An exposed protein surface that mixes charges with a few hydrophobic groups poses a chemical problem: a binder must cover the nonpolar atoms while compensating every polar group it takes away from water. The site considered here, on a cytochrome c biogenesis protein from Burkholderiales, is of this kind. Two helical stretches and an adjoining loop present arginines and glutamates alongside a leucine and a phenylalanine.

The target sequence, which may be a single domain of the protein: MLPPMLLIQTTTPTRDEALRLARGLVEQHLVACAQLSDIESVYLWDGKLQQEHECRLLLKTSADKWSEVERFIRERHSYDLPAIFAVPVTQASEAYAAWVSDVTHEATGLAPHGGTTAR

The starting binder, a 125-residue nanobody: QVQLVESGGGSVQAGGSLRLSCAASGTTKLLAAMGWFRQAPGKEREGVAALDTYTLKTYYADSVKGRFTVSLDNAKNTVYLQMNSLKPEDTALYYCAAFNEDIDEDFEAEEVDYWGQGTQVTVSA

Structure prediction before any mutation:
Amino acid sequence: MLPPMLLIQTTTPTRDEALRLARGLVEQHLVACAQLSDIESVYLWDGKLQQEHECRLLLKTSADKWSEVERFIRERHSYDLPAIFAVPVTQASEAYAAWVSDVTHEATGLAPHGGTTAR
Amino acid sequence: QVQLVESGGGSVQAGGSLRLSCAASGTTKLLAAMGWFRQAPGKEREGVAALDTYTLKTYYADSVKGRFTVSLDNAKNTVYLQMNSLKPEDTALYYCAAFNEDIDEDFEAEEVDYWGQGTQVTVSA
């Protein structure tokens, strides 16, 4: 039985910060893939409408990695109250889910079988 | 404000071992890298070992590779230097160092943002 997948999101003030988090998370095998998007955020702060450019980090991982990923981000994130939340993946293609599980549970960082590319 | 406090220095005979510790305080966020420099009398401060806290990659001066190991305890914001097979040439004042920016194998003293006060290591023949 394949472990369930989890999508984790956070938002950083700059692309450089998101990239530093992404590299660390991938290299420590806490996530299988980290994807960055430029976003524009609109919200109220201190009664005033704010509109800012930020970077969204989308992380593809196994559900059992939630605590480690959340801690990794919280300890390093520049915001005092960063958005860190998860969405369960209810369905995924079997081969993709297997790849995510393999990469996030590899002690040595060995590539998955078959020489295929996954993302 | 970030403060670095070293401990674990001392005197040992050649071939012995010592373990240095450096605790960081005054910050709620993990620094980008931490490591160790040393300065022998009459010499410039030189990099010994450093660790990237995001990737856990480690970097060592050639003179200490295979003998020294840098490691991190994230929960305590503490970096360690395990020094084995010590030589008289390792005698120096050892400084804990912390970096706000990423490092690579060529980490230099000029890149250090915070210094500890140093702990003496003396290796007798």

Residues are numbered sequentially along each chain, not by an antibody scheme. All structures and binding outcomes here are computed, not measured in the lab.

At the start, the binder's CDR2 lies across the helices, CDR1 reaches toward the loop, and Glu101 and Asp102 of CDR3 form salt bridges with target Arg20. Each step changes the template, the best design so far, and is judged against it.

## Step 1: Y54R

Variant Y54R shows a large predicted loss in affinity. In the template, Tyr54 of CDR2 rests against target Arg20, Leu21, Phe72 and Arg76, and its backbone hydrogen-bonds to target Gln28. The variant has no reliable pose, plausibly because it brings a positive charge between two arginines.

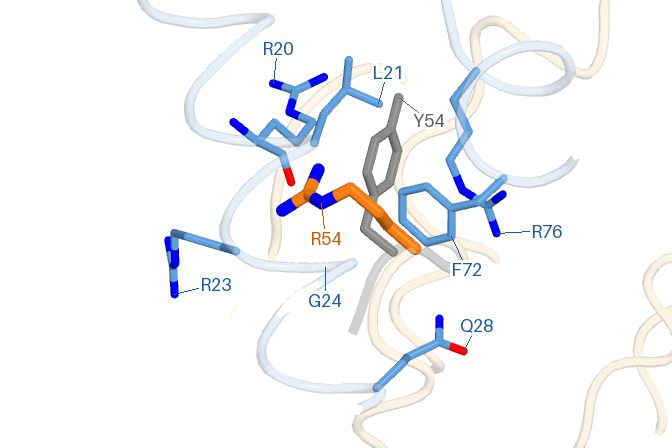
Y54R laid onto the template's pose, with the old side chain gray, the new one orange, and target residues including Arg20, Leu21, Phe72 and Arg76 blue. Throughout, dashed lines are the polar contacts of just the one model drawn; the text follows the consensus of the predictions, so the two can differ.

## Step 2: D102W

Due to D102W, the modelled interaction is severely undermined. Tryptophan cannot reproduce the salt bridge from binder Asp102 to target Arg20, and the binder can no longer be placed with confidence. Lost charge or added bulk could be responsible.

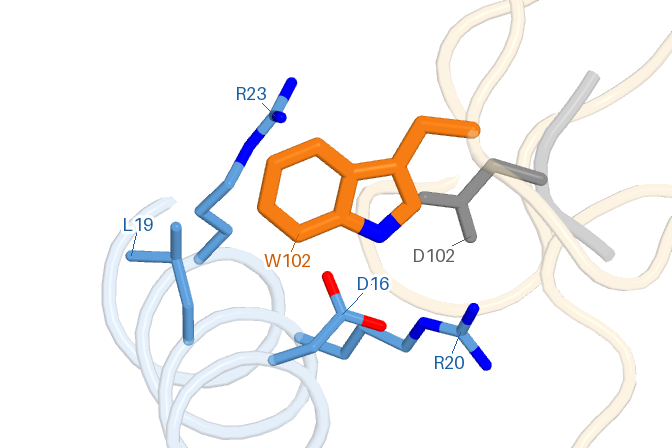
D102W beside target Asp16, Leu19, Arg20 and Arg23.

## Step 3: A32Y

Incorporating A32Y is predicted to boost affinity. Ala32 of CDR1 only grazes target Arg20, whereas tyrosine lies against it, as aromatic rings often do with arginine. This apparently outweighs two losses: the backbone hydrogen bond from binder Leu30 to target Glu75, and binder Glu101's salt bridge. The variant becomes the template.

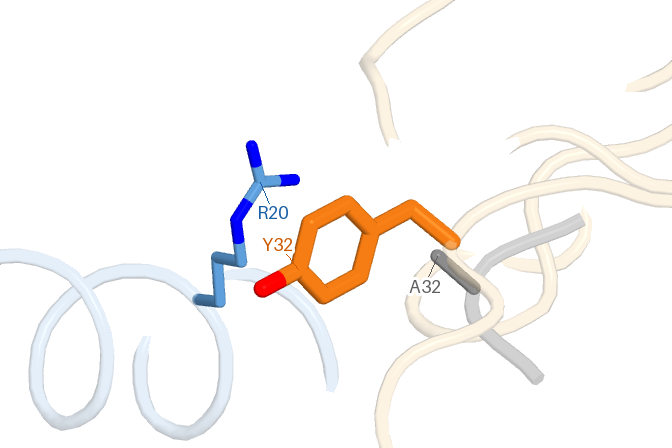
A32Y beside target Arg20.

## Step 4: T53N

For the T53N variant, the computed strength of binding shrinks sharply. Thr53 of CDR2 hydrogen-bonds to target Arg76 through its backbone, which asparagine could also do, yet no dependable pose emerges. The contacts do not explain this result.

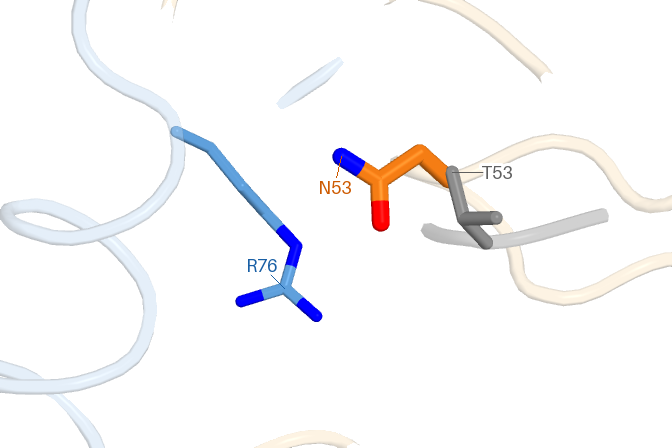
T53N beside target Arg76.

## Step 5: K29R+Y32W+D102T

The expectation is that K29R+Y32W+D102T greatly weakens binding. In the template, Lys29 of CDR1 runs along target Glu75, Arg76 and His77 and hydrogen-bonds to the His77 backbone, while binder Tyr32 and Asp102 engage target Arg20. The variant lacks a reliable pose, and the loss cannot be assigned to any one change.

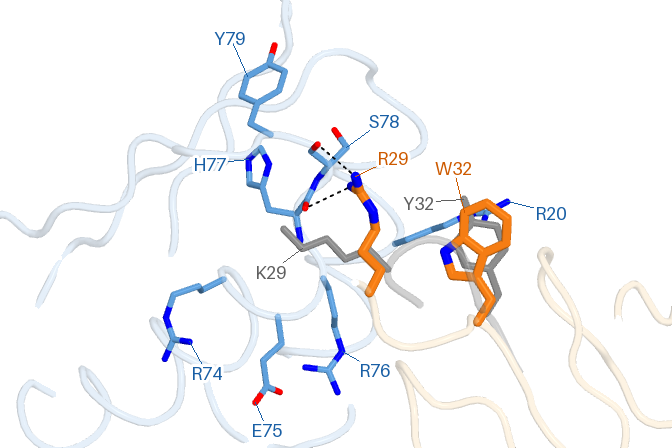
K29R and Y32W with target Arg20 and the stretch from Arg74 to Tyr79.

## Step 6: K29D+Y32Q+D102E

It would seem that K29D+Y32Q+D102E leaves predicted affinity far lower. Binder position 102 stays acidic, but the charge facing the target loop is reversed and the ring against target Arg20 is gone. No convincing complex results, and any of the three changes may contribute.

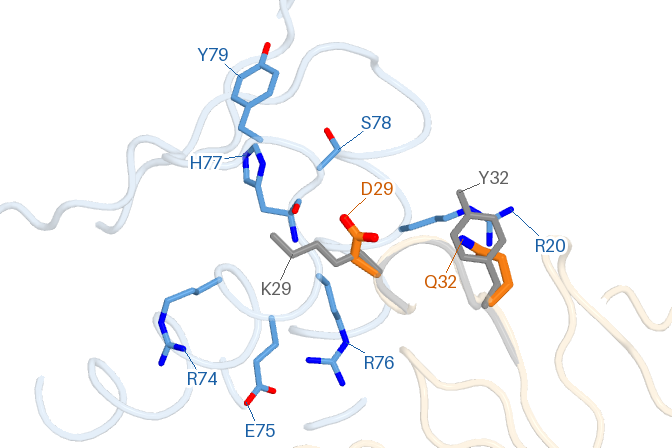
K29D and Y32Q laid onto the template's pose, with target Arg20 and Arg74 to Tyr79.

## Step 7: L30G+L31I+E101K

Variant L30G+L31I+E101K shows a computed gain in affinity. None of these positions, 30 and 31 in CDR1 and 101 in CDR3, touches the target consistently before or after. Binder Lys29, however, gains a hydrogen bond to the backbone of target Tyr79. CDR1 may settle differently, though the responsible change is not isolated. All three pass into the template.

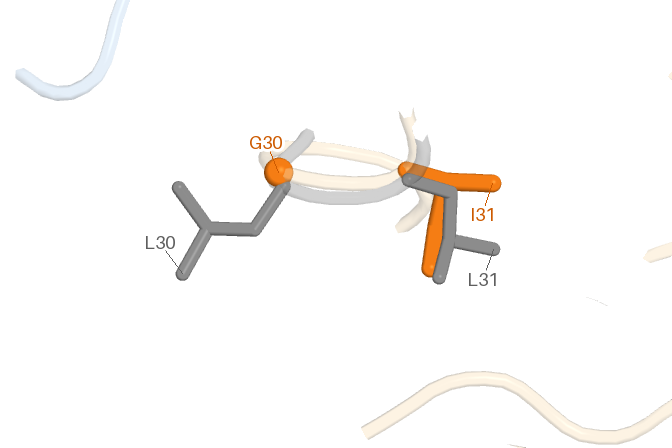
L30G and L31I, with no target residue near enough to be drawn.

## Step 8: Y54W

Due to Y54W, the predicted interaction is strongly undermined. Binder Trp54 meets the same target residues as tyrosine, Arg20, Leu21, Phe72 and Arg76, and keeps the backbone bond to target Gln28. The contacts therefore give no explanation, although the larger ring may fit less well.

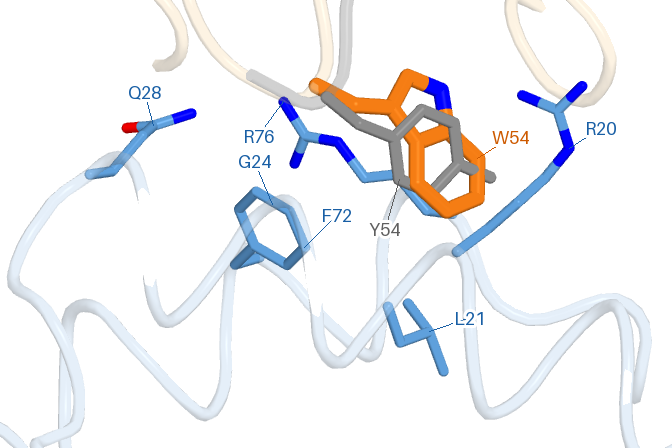
Y54W among target Arg20, Leu21, Gln28, Phe72 and Arg76.

## Step 9: D102Y

Incorporating D102Y is expected to reduce affinity greatly. Binder Tyr102 leans on target Arg20 in place of the salt bridge, and binder Tyr32 gains a hydrogen bond to that arginine. Together with step 2, this suggests that an aromatic contact is a poor substitute for charge pairing here.

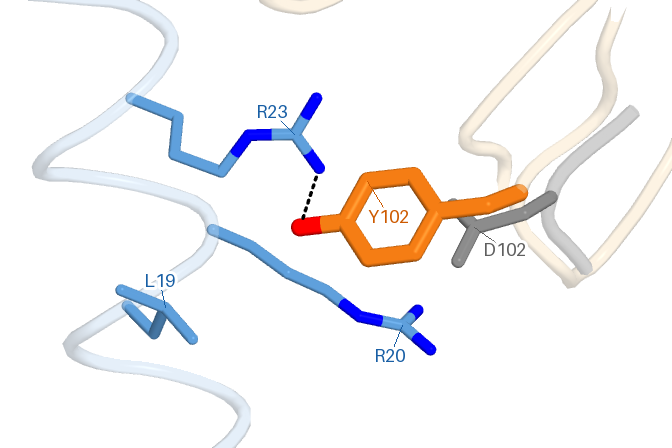
D102Y beside target Leu19, Arg20 and Arg23.

## Step 10: Y32D

For the Y32D variant, the modelled strength of binding shrinks. The ring's contact with target Arg20 gives way to a hydrogen bond from the backbone of binder Asp32, and binder Asp52 gains a salt bridge to the same arginine. These polar contacts apparently do not repay the lost packing.

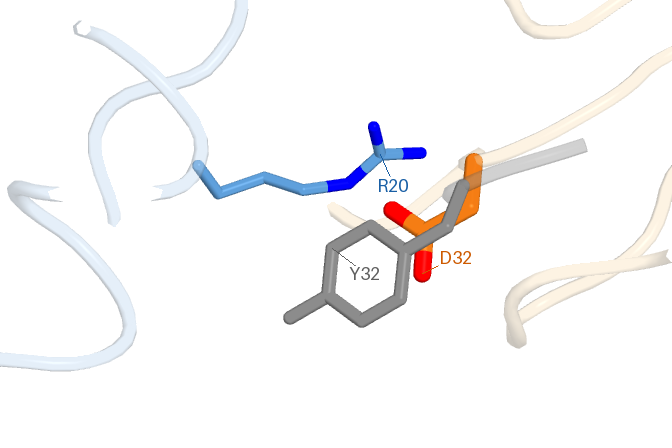
Y32D beside target Arg20.

## Step 11: Y54E

The prediction is that Y54E weakens binding drastically. The binder loses the ring that covers target Leu21 and Phe72 and finds no trustworthy pose. Since both arginine and glutamate fare badly, this position probably depends more on nonpolar fit than on charge, despite the neighboring target arginines.

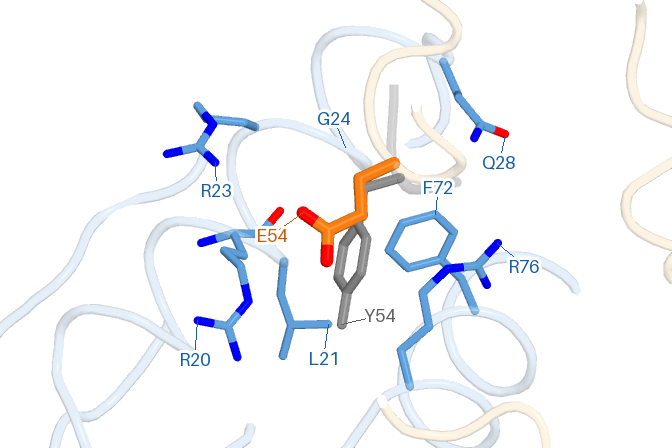
Y54E among target Arg20, Leu21, Phe72 and Arg76.

## Step 12: Y54S+T55A+L56I

It appears that Y54S+T55A+L56I leaves computed affinity much lower. In the template's CDR2, Thr55 touches target Glu27 and Leu56 touches target Gln28. With both altered and the Tyr54 ring removed, the binder's placement is uncertain. The missing ring is a plausible cause, but the three effects cannot be separated.

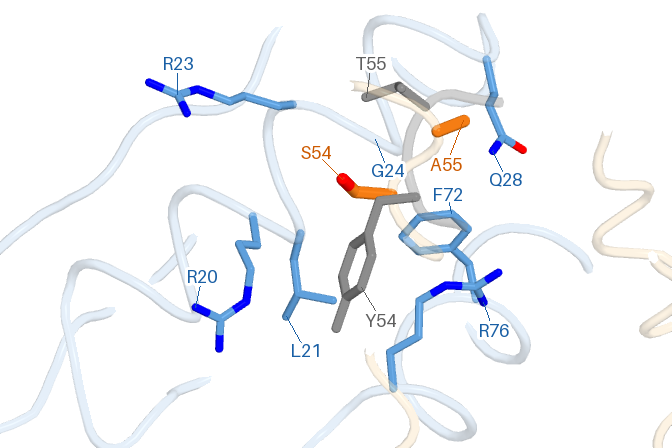
Y54S and T55A near target Arg20, Leu21, Gln28, Phe72 and Arg76.

## Step 13: T53Y

Variant T53Y shows a predicted gain in affinity. Binder Tyr53 keeps the backbone hydrogen bond to target Arg76 and now also lies against that residue. Further hydrogen bonds appear: binder Thr28 and Lys29 reach the backbones of target Glu75 and Arg74, respectively, and Asn74 of the binder's framework reaches target Gln28. The ring may seat this whole edge of the interface more closely. The variant becomes the template.

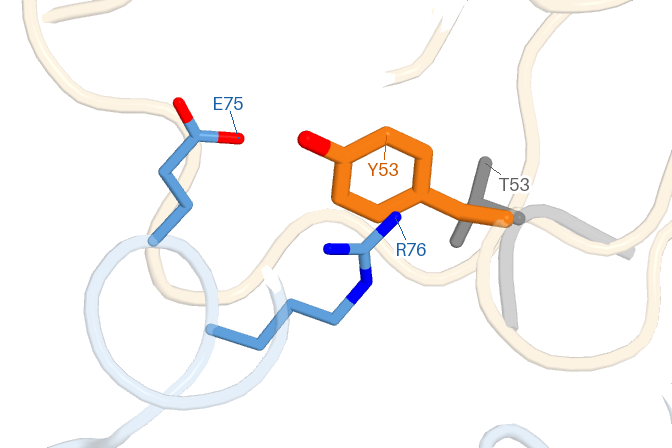
T53Y beside target Glu75 and Arg76.

## Step 14: Y53F

Due to Y53F, the computed interaction is badly undermined. Binder Phe53 retains the backbone bond to target Arg76 but not the packing. Hydrogen bonds also disappear between binder Lys29 and target Arg74, binder Asn74 and target Gln28, and binder Asn77 and target Glu75. Only a hydroxyl is removed, so that group probably helps position the ring.

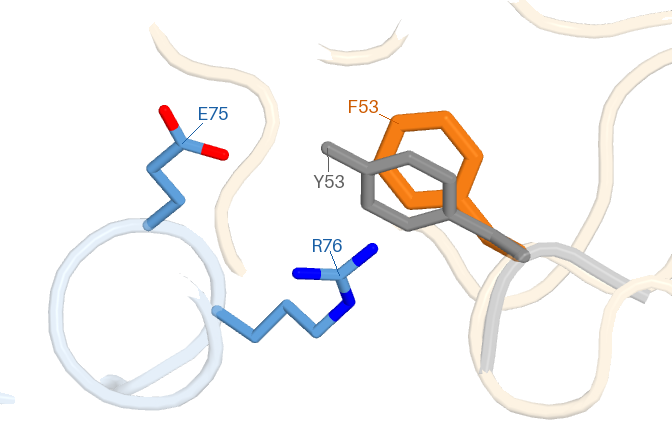
Y53F beside target Glu75 and Arg76.

## Step 15: Y32W

Incorporating Y32W is predicted to reduce affinity sharply. Binder Trp32 still rests on target Arg20, but framework Asn74 and Asn77 lose their hydrogen bonds to target Gln28 and Glu75. The bulkier ring may preserve its own contact by displacing the binder elsewhere.

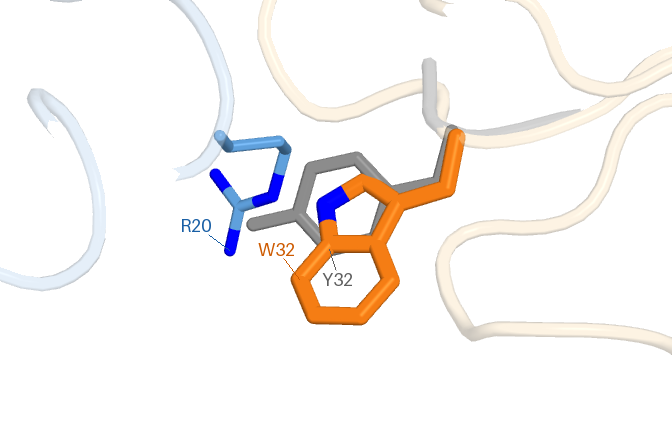
Y32W beside target Arg20.

## Step 16: T28I

For the T28I variant, the expected strength of binding shrinks greatly. Thr28 of CDR1 hydrogen-bonds to the backbone of target Glu75, while isoleucine, which has no hydroxyl, merely brushes that residue. The same framework bonds vanish as in step 15, suggesting that these polar contacts support one another.

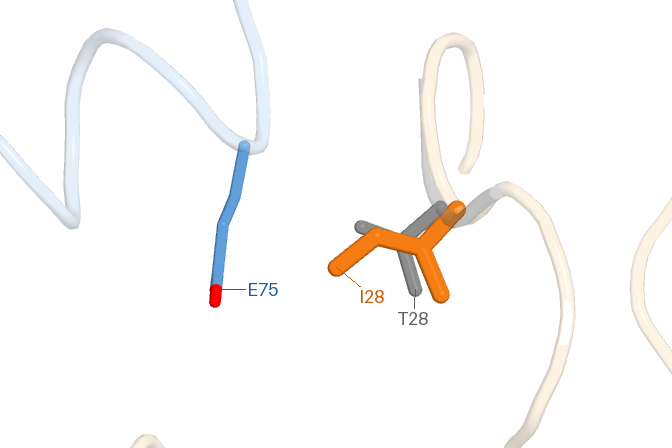
T28I beside target Glu75.

## Step 17: T28L+Y53F+Y54Q

The prediction is that T28L+Y53F+Y54Q severely weakens binding. The binder gives up the hydroxyl that bonds to target Glu75, the hydroxyl of Tyr53, and the ring over target Leu21 and Phe72. No reliable pose remains. Y53F is unfavorable alone, but each change's share here is unknown.

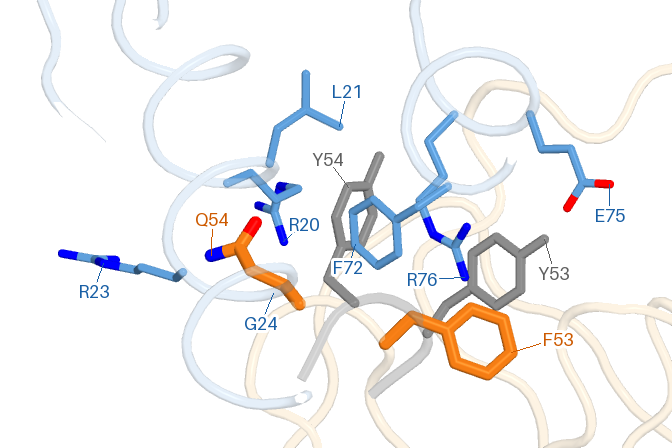
Y54Q and Y53F laid onto the template's pose, near target Arg20, Leu21, Phe72, Glu75 and Arg76.

## The resulting design

The best design is the template from step 13, which carries L30G+L31I+A32Y+T53Y+E101K. It is predicted to bind far better than the starting nanobody, and its interface is modelled with confidence.

Its sequence: QVQLVESGGGSVQAGGSLRLSCAASGTTKGIYAMGWFRQAPGKEREGVAALDYYTLKTYYADSVKGRFTVSLDNAKNTVYLQMNSLKPEDTALYYCAAFNKDIDEDFEAEEVDYWGQGTQVTVSA

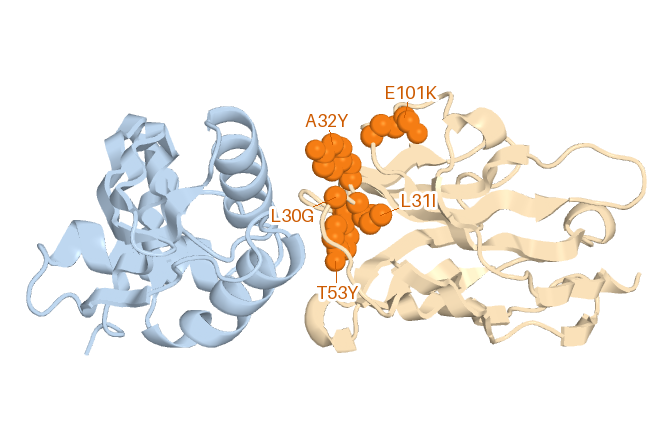
The final complex, with the target pale blue, the binder pale orange, and side chains that differ from the start as orange spheres.

The predictions favor a binder with three tyrosines: Tyr54 over target Leu21 and Phe72, Tyr53 against target Arg76, and Tyr32 against target Arg20. That last arginine also calls for a salt bridge, supplied by binder Asp102. Around this core, the predictions favor hydrogen-bond donors facing the target backbone: binder Thr28 for Glu75, and binder Lys29 for Arg74, His77 and Tyr79, although Lys29 is never changed alone. Binder Thr55 and Leu56 add packing, and framework Asn74 and Asn77 add hydrogen bonds, but their individual importance is untested.

The changes to avoid are a charge at binder position 54, tryptophan at 32 or 54, aspartate at 32, asparagine or phenylalanine at 53, isoleucine at 28, and an aromatic in place of Asp102. In the modelled complexes, a ring alone is not enough: its position, size and hydroxyl can each matter.